The target was a bacterial acyl-CoA thioester hydrolase, with the sequence: MNSRPMLVEKKIKVNAYDIDVMGIVSNIVYVRWFEDLRFLLLDQFWAYEDMLKLNQSPILSKTEIDYKRPLTILDNPVGELWISDLNKSRWTISIEIKSDGKLVCCGKQTGYFYDMNRKRPVPIPQELLQKYQNCLEESMV

The starting binder was a nanobody of 114 residues: DVQLQESGGGLVQAGGSLRLSCAASGSTDDIIAWGWWRQAPGKEREFVARILFGSKTDLADSVKGRFTISIDSAENTLALQMNRLKPEDTAVYYCFATSNQIYWGQGTQVTVSS

Here is the predicted structure of the unmutated complex.
């Protein structure tokens, strides 16, 4: 079974301006890395959802973050993001950031889709649902 | 949790029809995809048909024009109408439903004789 459908992965560069006075990555920087990973997923979804990207946008409603281990300027972390739950109205993504194979930070973000013209929430787009379902079913071959 | 029970399998002559049913119980309000896979002896499982919520349907190329998938909301059952059956349709047919994960039924045998 595919436990991490629609997985995206990105090598993360730690910049000097990410570091706080204690010599470790500031907690707020991890939130930016979550956003970068979401945009990476959207790039893949956007390329397959060209018709209805038209007036619908994902809206983030909740973020949960667990900070496990610090990172320094010498680290080369890797971020991974996947859709961990999808129901009729809401999406949930899970994020893991690792360095040298050790879990450094994990998170979960939940949201929905919004119609910019009608100015109201809408169900999960059919194309996203199809891609998610295809990923789940392919793990059974 | 979703529990699935298939019915309607059996033996039929080529060119005939069968209607499979899949009853769902448990947390059925959260189902976002509901469908059928099949497996012939010694073969890999293959996709047959599914309905995504919002009534979009997908069918495998090998069954398009012959099979129809539908949901009876009042009885909470998924149906697969199989027409113009061929010997190569012989397989165990498994119902599946997706919510927080994919749930599977135990399968129902369909045998199409020449």
């Amino acid at each position: 079974m595919n436990s991490r459908p629609m997985l995206v992965e990105k090598k993360i560069k730690v910049n000097a301006y990410d570091i706080d006075v204690m010599g470790i990555v500031s907690n707020i920087v991890y939130v930016r890395w979550f956003e970068d990973l979401r945009f990476l997923l959207l790039d893949q979804f956007w390329a397959y959802e060209d018709m209805l990207k038209l007036n619908q946008s994902p809206i983030l409603s909740k973020t949960e973050i667990d900070y496990k281990r610090p990172l320094t300027i010498l680290d080369n972390p890797v971020g991974e993001l996947w859709i961990s739950d999808l129901n009729k109205s809401r999406w949930t993504i899970s994020i893991e950031i690792k360095s040298d194979g050790k879990l450094v930070c994990c998170g979960k973000q939940t949201g929905y889709f919004y119609d910019m013209n009608r100015k109201r929430p809408v169900p999960i787009p059919q194309e996203l649902l199809q891609k998610y379902q295809n990923c789940l079913e392919e793990s059974m071959v | 949790d979703v529990q699935l029970q298939e019915s309607g399998g059996g033996l039929v002559q080529a060119g005939g029809s069968l209607r499979l049913s899949c009853a769902a119980s448990g947390s059925t309000d959260d189902i976002i995809a509901w469908g059928w896979w099949r497996q012939a002896p010694g073969k890999e499982r293959e996709f047959v048909a599914r309905i995504l919520f919002g009534s979009k349907t997908d069918l495998a190329d090998s069954v398009k024009g012959r099979f129809t998938i539908s949901i009876d909301s009042a009885e909470n059952t998924l149906a697969l109408q199989m027409n113009r059956l061929k010997p190569e349709d012989t397989a165990v047919y498994y119902c599946f439903a997706t919510s927080n994960q994919i749930y599977w039924g135990q399968g129902t045998q369909v045998t199409v004789s020449s």

The site lay mainly on the target's C-terminal helical stretch, from Q126 to M140, and extended to loops around K88 and P123. The binder's CDR1 and CDR2 met the loops and the early part of the helical stretch, while CDR3 and the framework residues W37 and W104 covered its far end. Residues are numbered sequentially along each chain, not by an antibody scheme. All structures and outcomes described here were computed, and none was measured in an experiment. Each variant was built from, and compared with, the best design so far, called the parent.

The first variant combined I32->A in CDR1 with I102->Y in CDR3. I32 had rested against the target's N87, L129 and Y132, and I102 against its L136. Due to these substitutions, the predicted interaction was severely undermined. The variant could not be placed reliably on the target. Alanine may have left a gap, or tyrosine may have crowded the helix, but the two effects could not be separated.

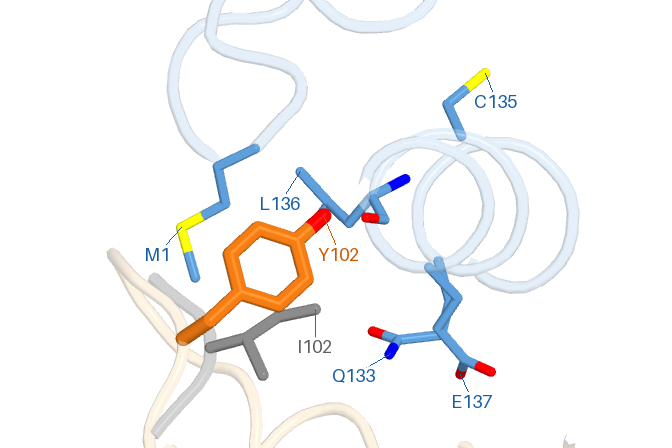
I102->Y laid onto the parent's pose near target M1, Q133, C135, L136 and E137, with the old side chain gray, the new one orange and target residues blue. Only one of the repeated predictions is pictured each time, with dashes for its possible hydrogen bonds; some don't hold up in repeat predictions, and the text doesn't count them.

I31->F changed a CDR1 residue that only grazed the target's K88. Swapped into the parent, it greatly impaired predicted binding, and no dependable pose emerged. So faint a contact did not explain the loss, although an aromatic ring might have disturbed the loop's shape.

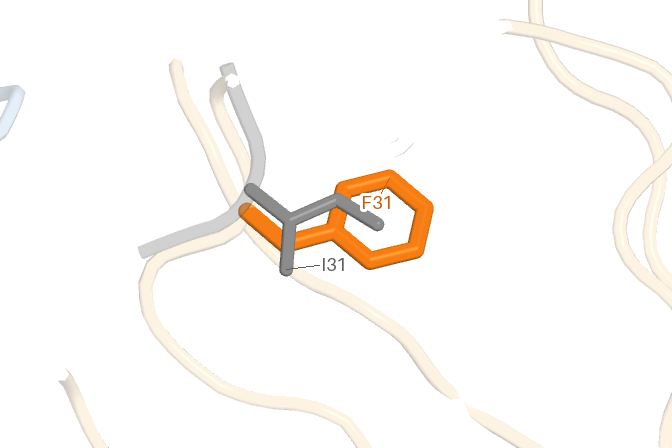
I31->F, with no target residue close enough to be drawn.

G54->S gave a side chain to a CDR2 position that had just brushed the target's Q126. Adding it was expected to make binding tighter. S54 formed a hydrogen bond to Q126 and the binder's K56 settled against the same residue, while the backbone of the binder's F53 lost its hydrogen bond there. The hydroxyl probably offered the glutamine amide a partner that glycine lacked. This variant became the parent.

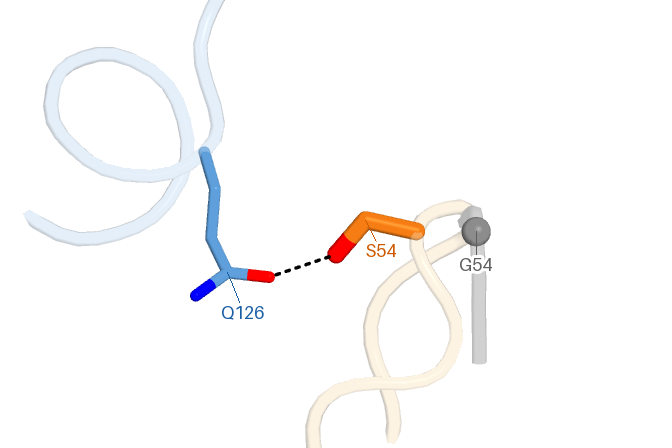
G54->S beside target Q126.

S54->D was paired with I102->K. In the parent, S54 hydrogen-bonded to the target's Q126, and I102 lay against its E137 and M140. Carrying both, the binder was predicted to be far weaker than the parent, with no trustworthy pose. Charges are costly to strip of water, and either new one might have paid that price, even with E137 near the lysine.

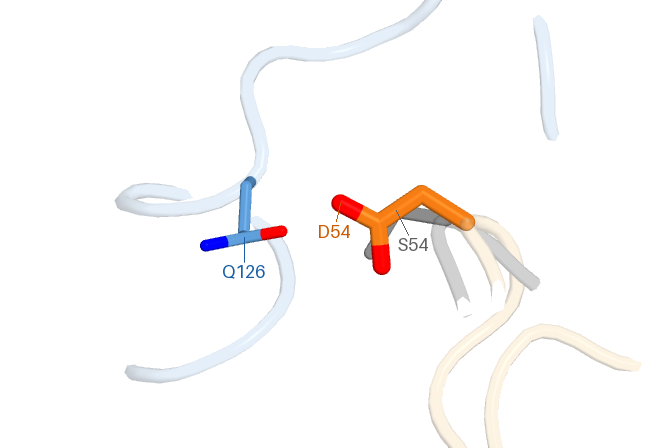
S54->D laid onto the parent's pose, beside target Q126.

Q101->R altered a CDR3 residue with no persistent target contact. Due to this substitution, the modelled interaction was reinforced. Arginine made no lasting contact either, and the binder's R50 lost its close packing with the target's E137, so the contacts did not account for the gain. The variant became the parent, carrying S54 and R101.

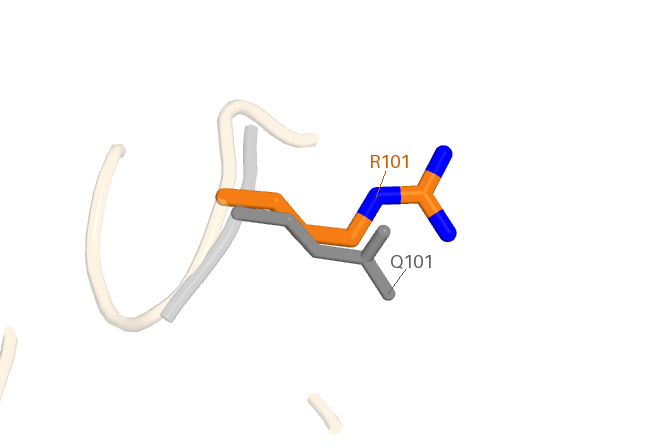
Q101->R, with no target residue close enough to be drawn.

F53->S replaced the CDR2 ring that nestled among the target's K88, P123 and L129. Swapped into the parent, it sharply impaired predicted binding and left the pose uncertain. Proline, leucine and the hydrocarbon stem of lysine form a nonpolar surface, which a small polar side chain was unlikely to cover.

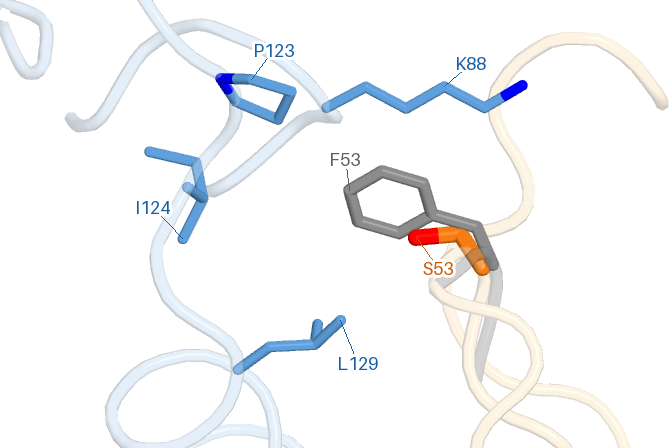
F53->S laid onto the parent's pose, among target K88, P123, I124 and L129.

L52->V shortened a CDR2 side chain that leaned on the target's L129 and Q130. Adding it was expected to make binding much weaker, and no reliable arrangement was found. Valine is also hydrophobic, but it branches closer to the backbone and may have fitted poorly with the rest of this loop unchanged.

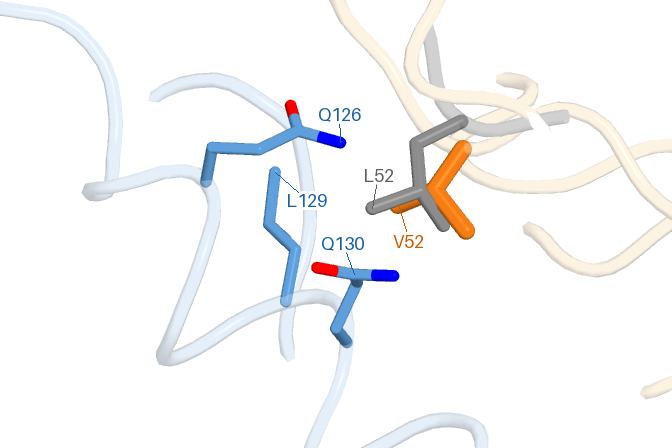
L52->V near target Q126, L129 and Q130.

I32->V removed a methyl group from the CDR1 residue now lodged among the target's N87, K88, L129 and Y132. Carrying it, the binder was predicted to be far weaker than the parent and had no convincing pose. Since valine keeps isoleucine's branching and nonpolar character, the result suggested that this spot needed the full length of the side chain.

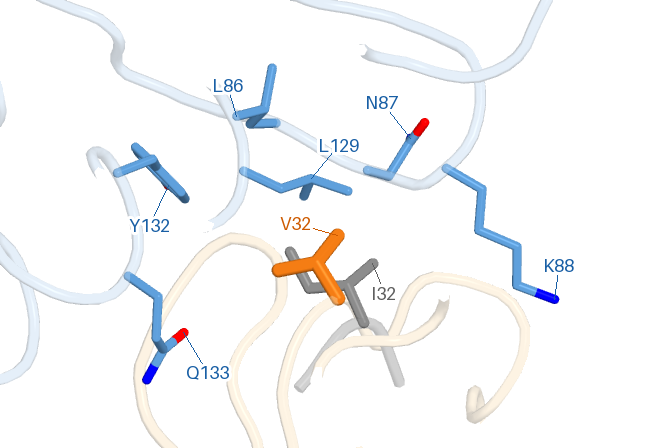
I32->V among target L86, N87, K88, L129, Y132 and Q133.

I32->V was then joined by N100->S in CDR3. I32 had the same neighbors as before, while N100 only skimmed the target's D85. Due to the pair, the predicted interaction was heavily undermined, and the pose was again unresolved. I32->V alone had done as much, so the serine evidently offered no rescue.

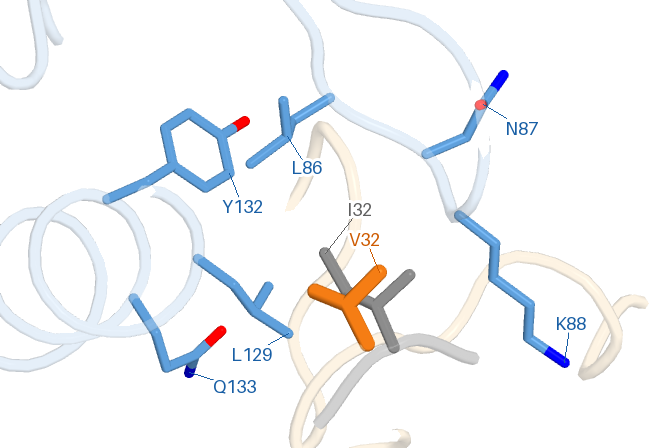
I32->V laid onto the parent's pose, among target L86, N87, K88, L129, Y132 and Q133.

F53->G removed the whole side chain that met the target's K88, P123 and L129. Swapped into the parent, it greatly impaired computed binding. A pose was obtained, but G53 merely brushed the target's Q126 and L129. The binder's L52 gained a backbone hydrogen bond to Q126 and contact with Q133. However, its I32 parted from K88, and its W37 and S54 lost their hydrogen bonds to E137 and Q126. The ring probably both filled its own patch and held the wider interface in register.

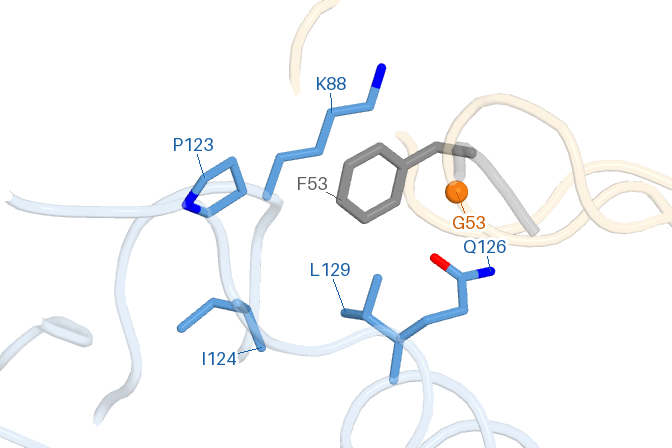
F53->G near target K88, P123, I124, Q126 and L129.

L52->V and F53->G together trimmed adjacent residues, the leucine that touched the target's L129 and Q130 and the ring that touched its K88, P123 and L129. Adding both was expected to make binding weaker, though by less than either had alone. V52 lay against L129, Q130 and Q133 and hydrogen-bonded through its backbone to Q126, while G53 hardly reached the target. The binder's D58 gained a hydrogen bond to Q130, but its S54 and K56 lost theirs to Q126 and Q130. Glycine's flexibility may have let the loop shift to accommodate valine, without making up for the missing ring.

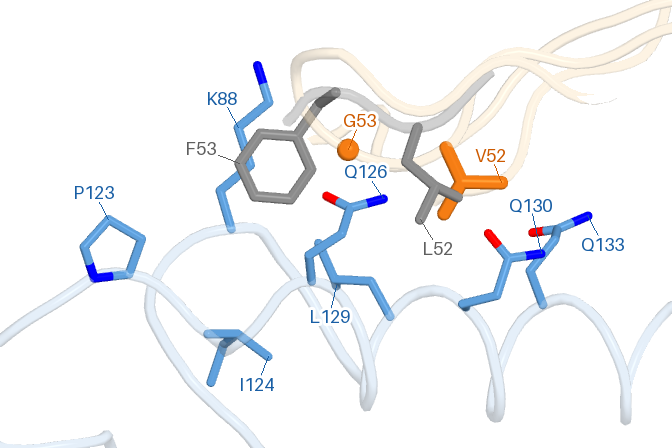
L52->V and F53->G near target K88, P123, I124, Q126, L129, Q130 and Q133.

I32->V with F53->G reduced two side chains that shared the target's K88 and L129. Carrying the pair, the binder was predicted to be much weaker than the parent. V32 kept contact with the target's N87 and L129 but not K88 or Y132, and G53 only grazed Q126 and L129. Some contacts formed elsewhere, but the binder's W37 and S54 again lost their hydrogen bonds. Removing bulk from both loops probably left the nonpolar patch poorly covered.

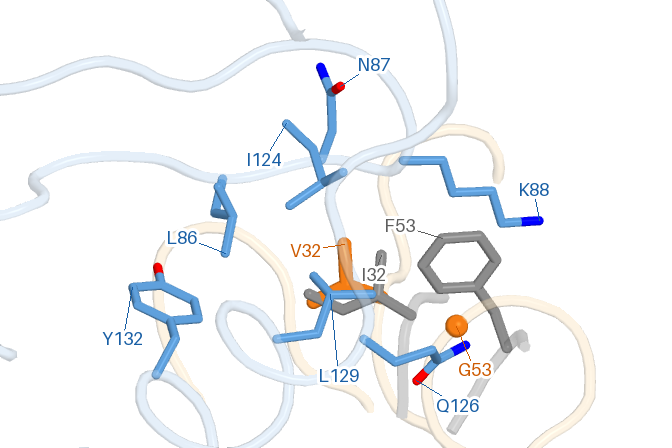
I32->V and F53->G near target L86, N87, K88, I124, Q126, L129 and Y132.

L52->V was combined with N100->S, altering the leucine against the target's L129 and Q130 and the asparagine at the fringe of its D85. Due to these substitutions, the modelled interaction was severely undermined, and no credible pose remained. This matched L52->V alone, making the valine the likely cause.

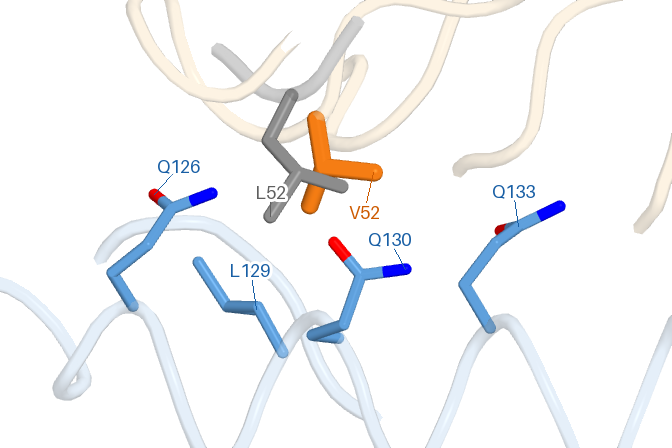
L52->V near target Q126, L129, Q130 and Q133.

N100->S by itself changed only the residue that skimmed the target's D85. Swapped into the parent, it did not appreciably alter predicted binding. Serine touched D85 just as lightly, although the binder's L52 lost contact with the target's Q130. This peripheral position seemed to accept either small polar residue, and the parent kept N100.

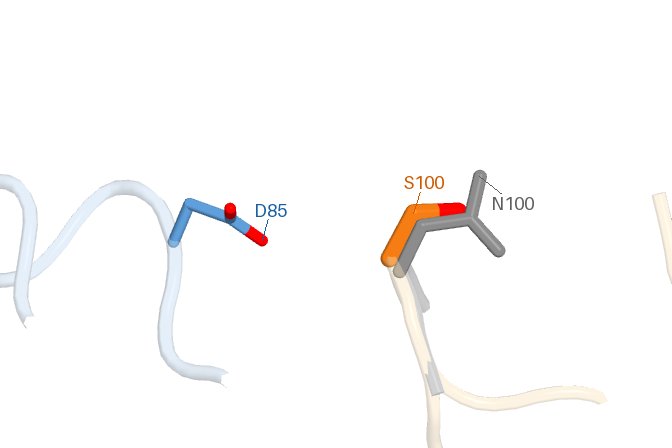
N100->S beside target D85.

I32->V and L52->V shortened two side chains that converged on the target's L129, with I32 also touching N87, K88 and Y132, and L52 touching Q130. Adding both was expected to make binding far weaker, and the binder found no secure position. Each had been damaging alone, and neither appeared to compensate for the other.

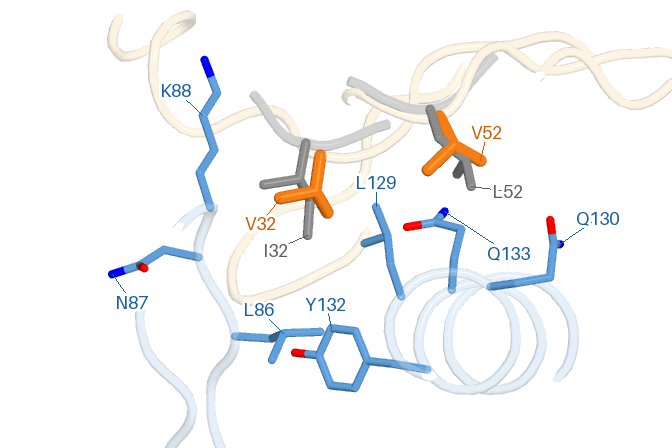
I32->V and L52->V laid onto the parent's pose, near target L86, N87, K88, L129, Q130, Y132 and Q133.

T98->S took a methyl group from the CDR3 residue that hydrogen-bonded to the target's Q133. Carrying it, the binder was predicted to be far weaker than the parent, with no well-defined pose. Serine still had a hydroxyl, so threonine's methyl may have served to orient that group or to steady the surrounding structure.

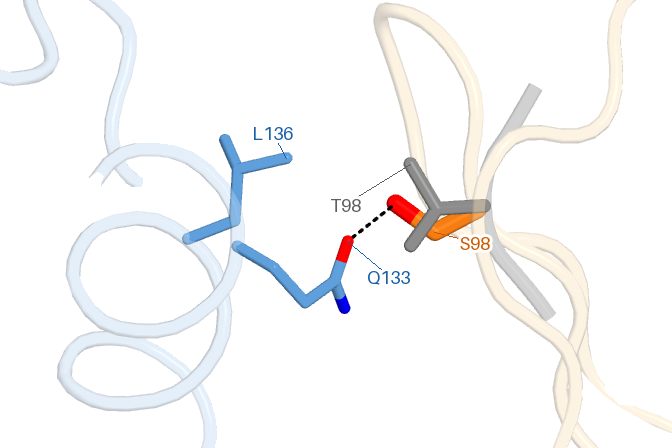
T98->S near target Q133 and L136.

S54->H was combined with K56->T in CDR2. S54 had hydrogen-bonded to the target's Q126, while K56 lay against Q126 and hydrogen-bonded to Q130. Due to the pair, the predicted interaction was reinforced. H54 reached the backbone of the target's I124 with a hydrogen bond and rested on Q126 and L129. T56 both touched and hydrogen-bonded to Q126, and the binder's R50 gained contact with Q133. Histidine probably extended the packing around L129 while threonine took over the bond to Q126, but neither was tested alone, so the credit belonged to the pair. Both were kept.

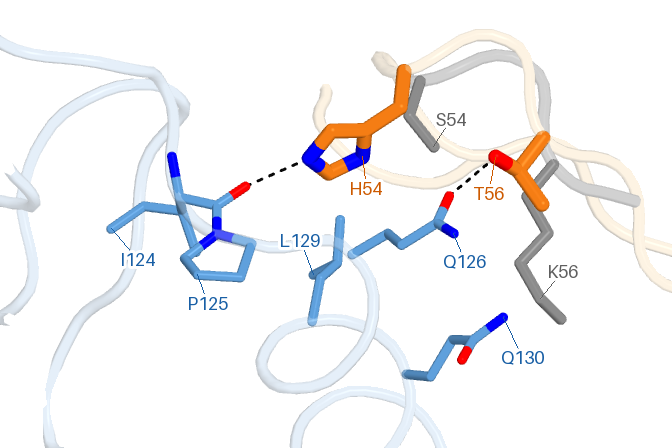
S54->H and K56->T near target I124, P125, Q126, L129 and Q130.

This variant was the best overall. It differed from the start by G54->H, K56->T and Q101->R, had a confidently modelled interface, and was predicted to bind far better. Its sequence was: DVQLQESGGGLVQAGGSLRLSCAASGSTDDIIAWGWWRQAPGKEREFVARILFHSTTDLADSVKGRFTISIDSAENTLALQMNRLKPEDTAVYYCFATSNRIYWGQGTQVTVSS

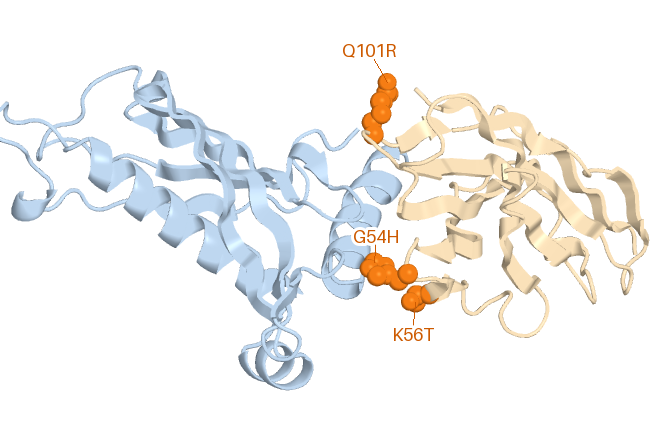
The final complex, with the target pale blue, the binder pale orange and the side chains that differ from the start as orange spheres.

For this target, the predictions favored full-sized hydrophobic side chains around its L129 and the adjoining K88 and P123. The binder supplied these with isoleucine at 32, leucine at 52 and phenylalanine at 53, and every variant that shrank one of them fared worse, even when the replacement was valine. Near the target's Q126 and the backbone of I124, the predictions favored uncharged hydrogen-bonding residues, with serine preferred to glycine at binder position 54, and H54 with T56 better still. At the target's Q133, they favored the binder's T98 over serine.

Farther along, the binder's R50 formed a salt bridge with the target's E137, W37 hydrogen-bonded to it, and W104 covered M140, although these positions were never varied. Arginine was favored at binder position 101 for reasons the contacts did not reveal, and position 100 tolerated serine. The predictions argued against phenylalanine at 31 and, less certainly because they appeared only in pairs, against aspartate at 54 and tyrosine or lysine at 102. They favored keeping the hydrophobic center intact and refining the polar contacts at its edge.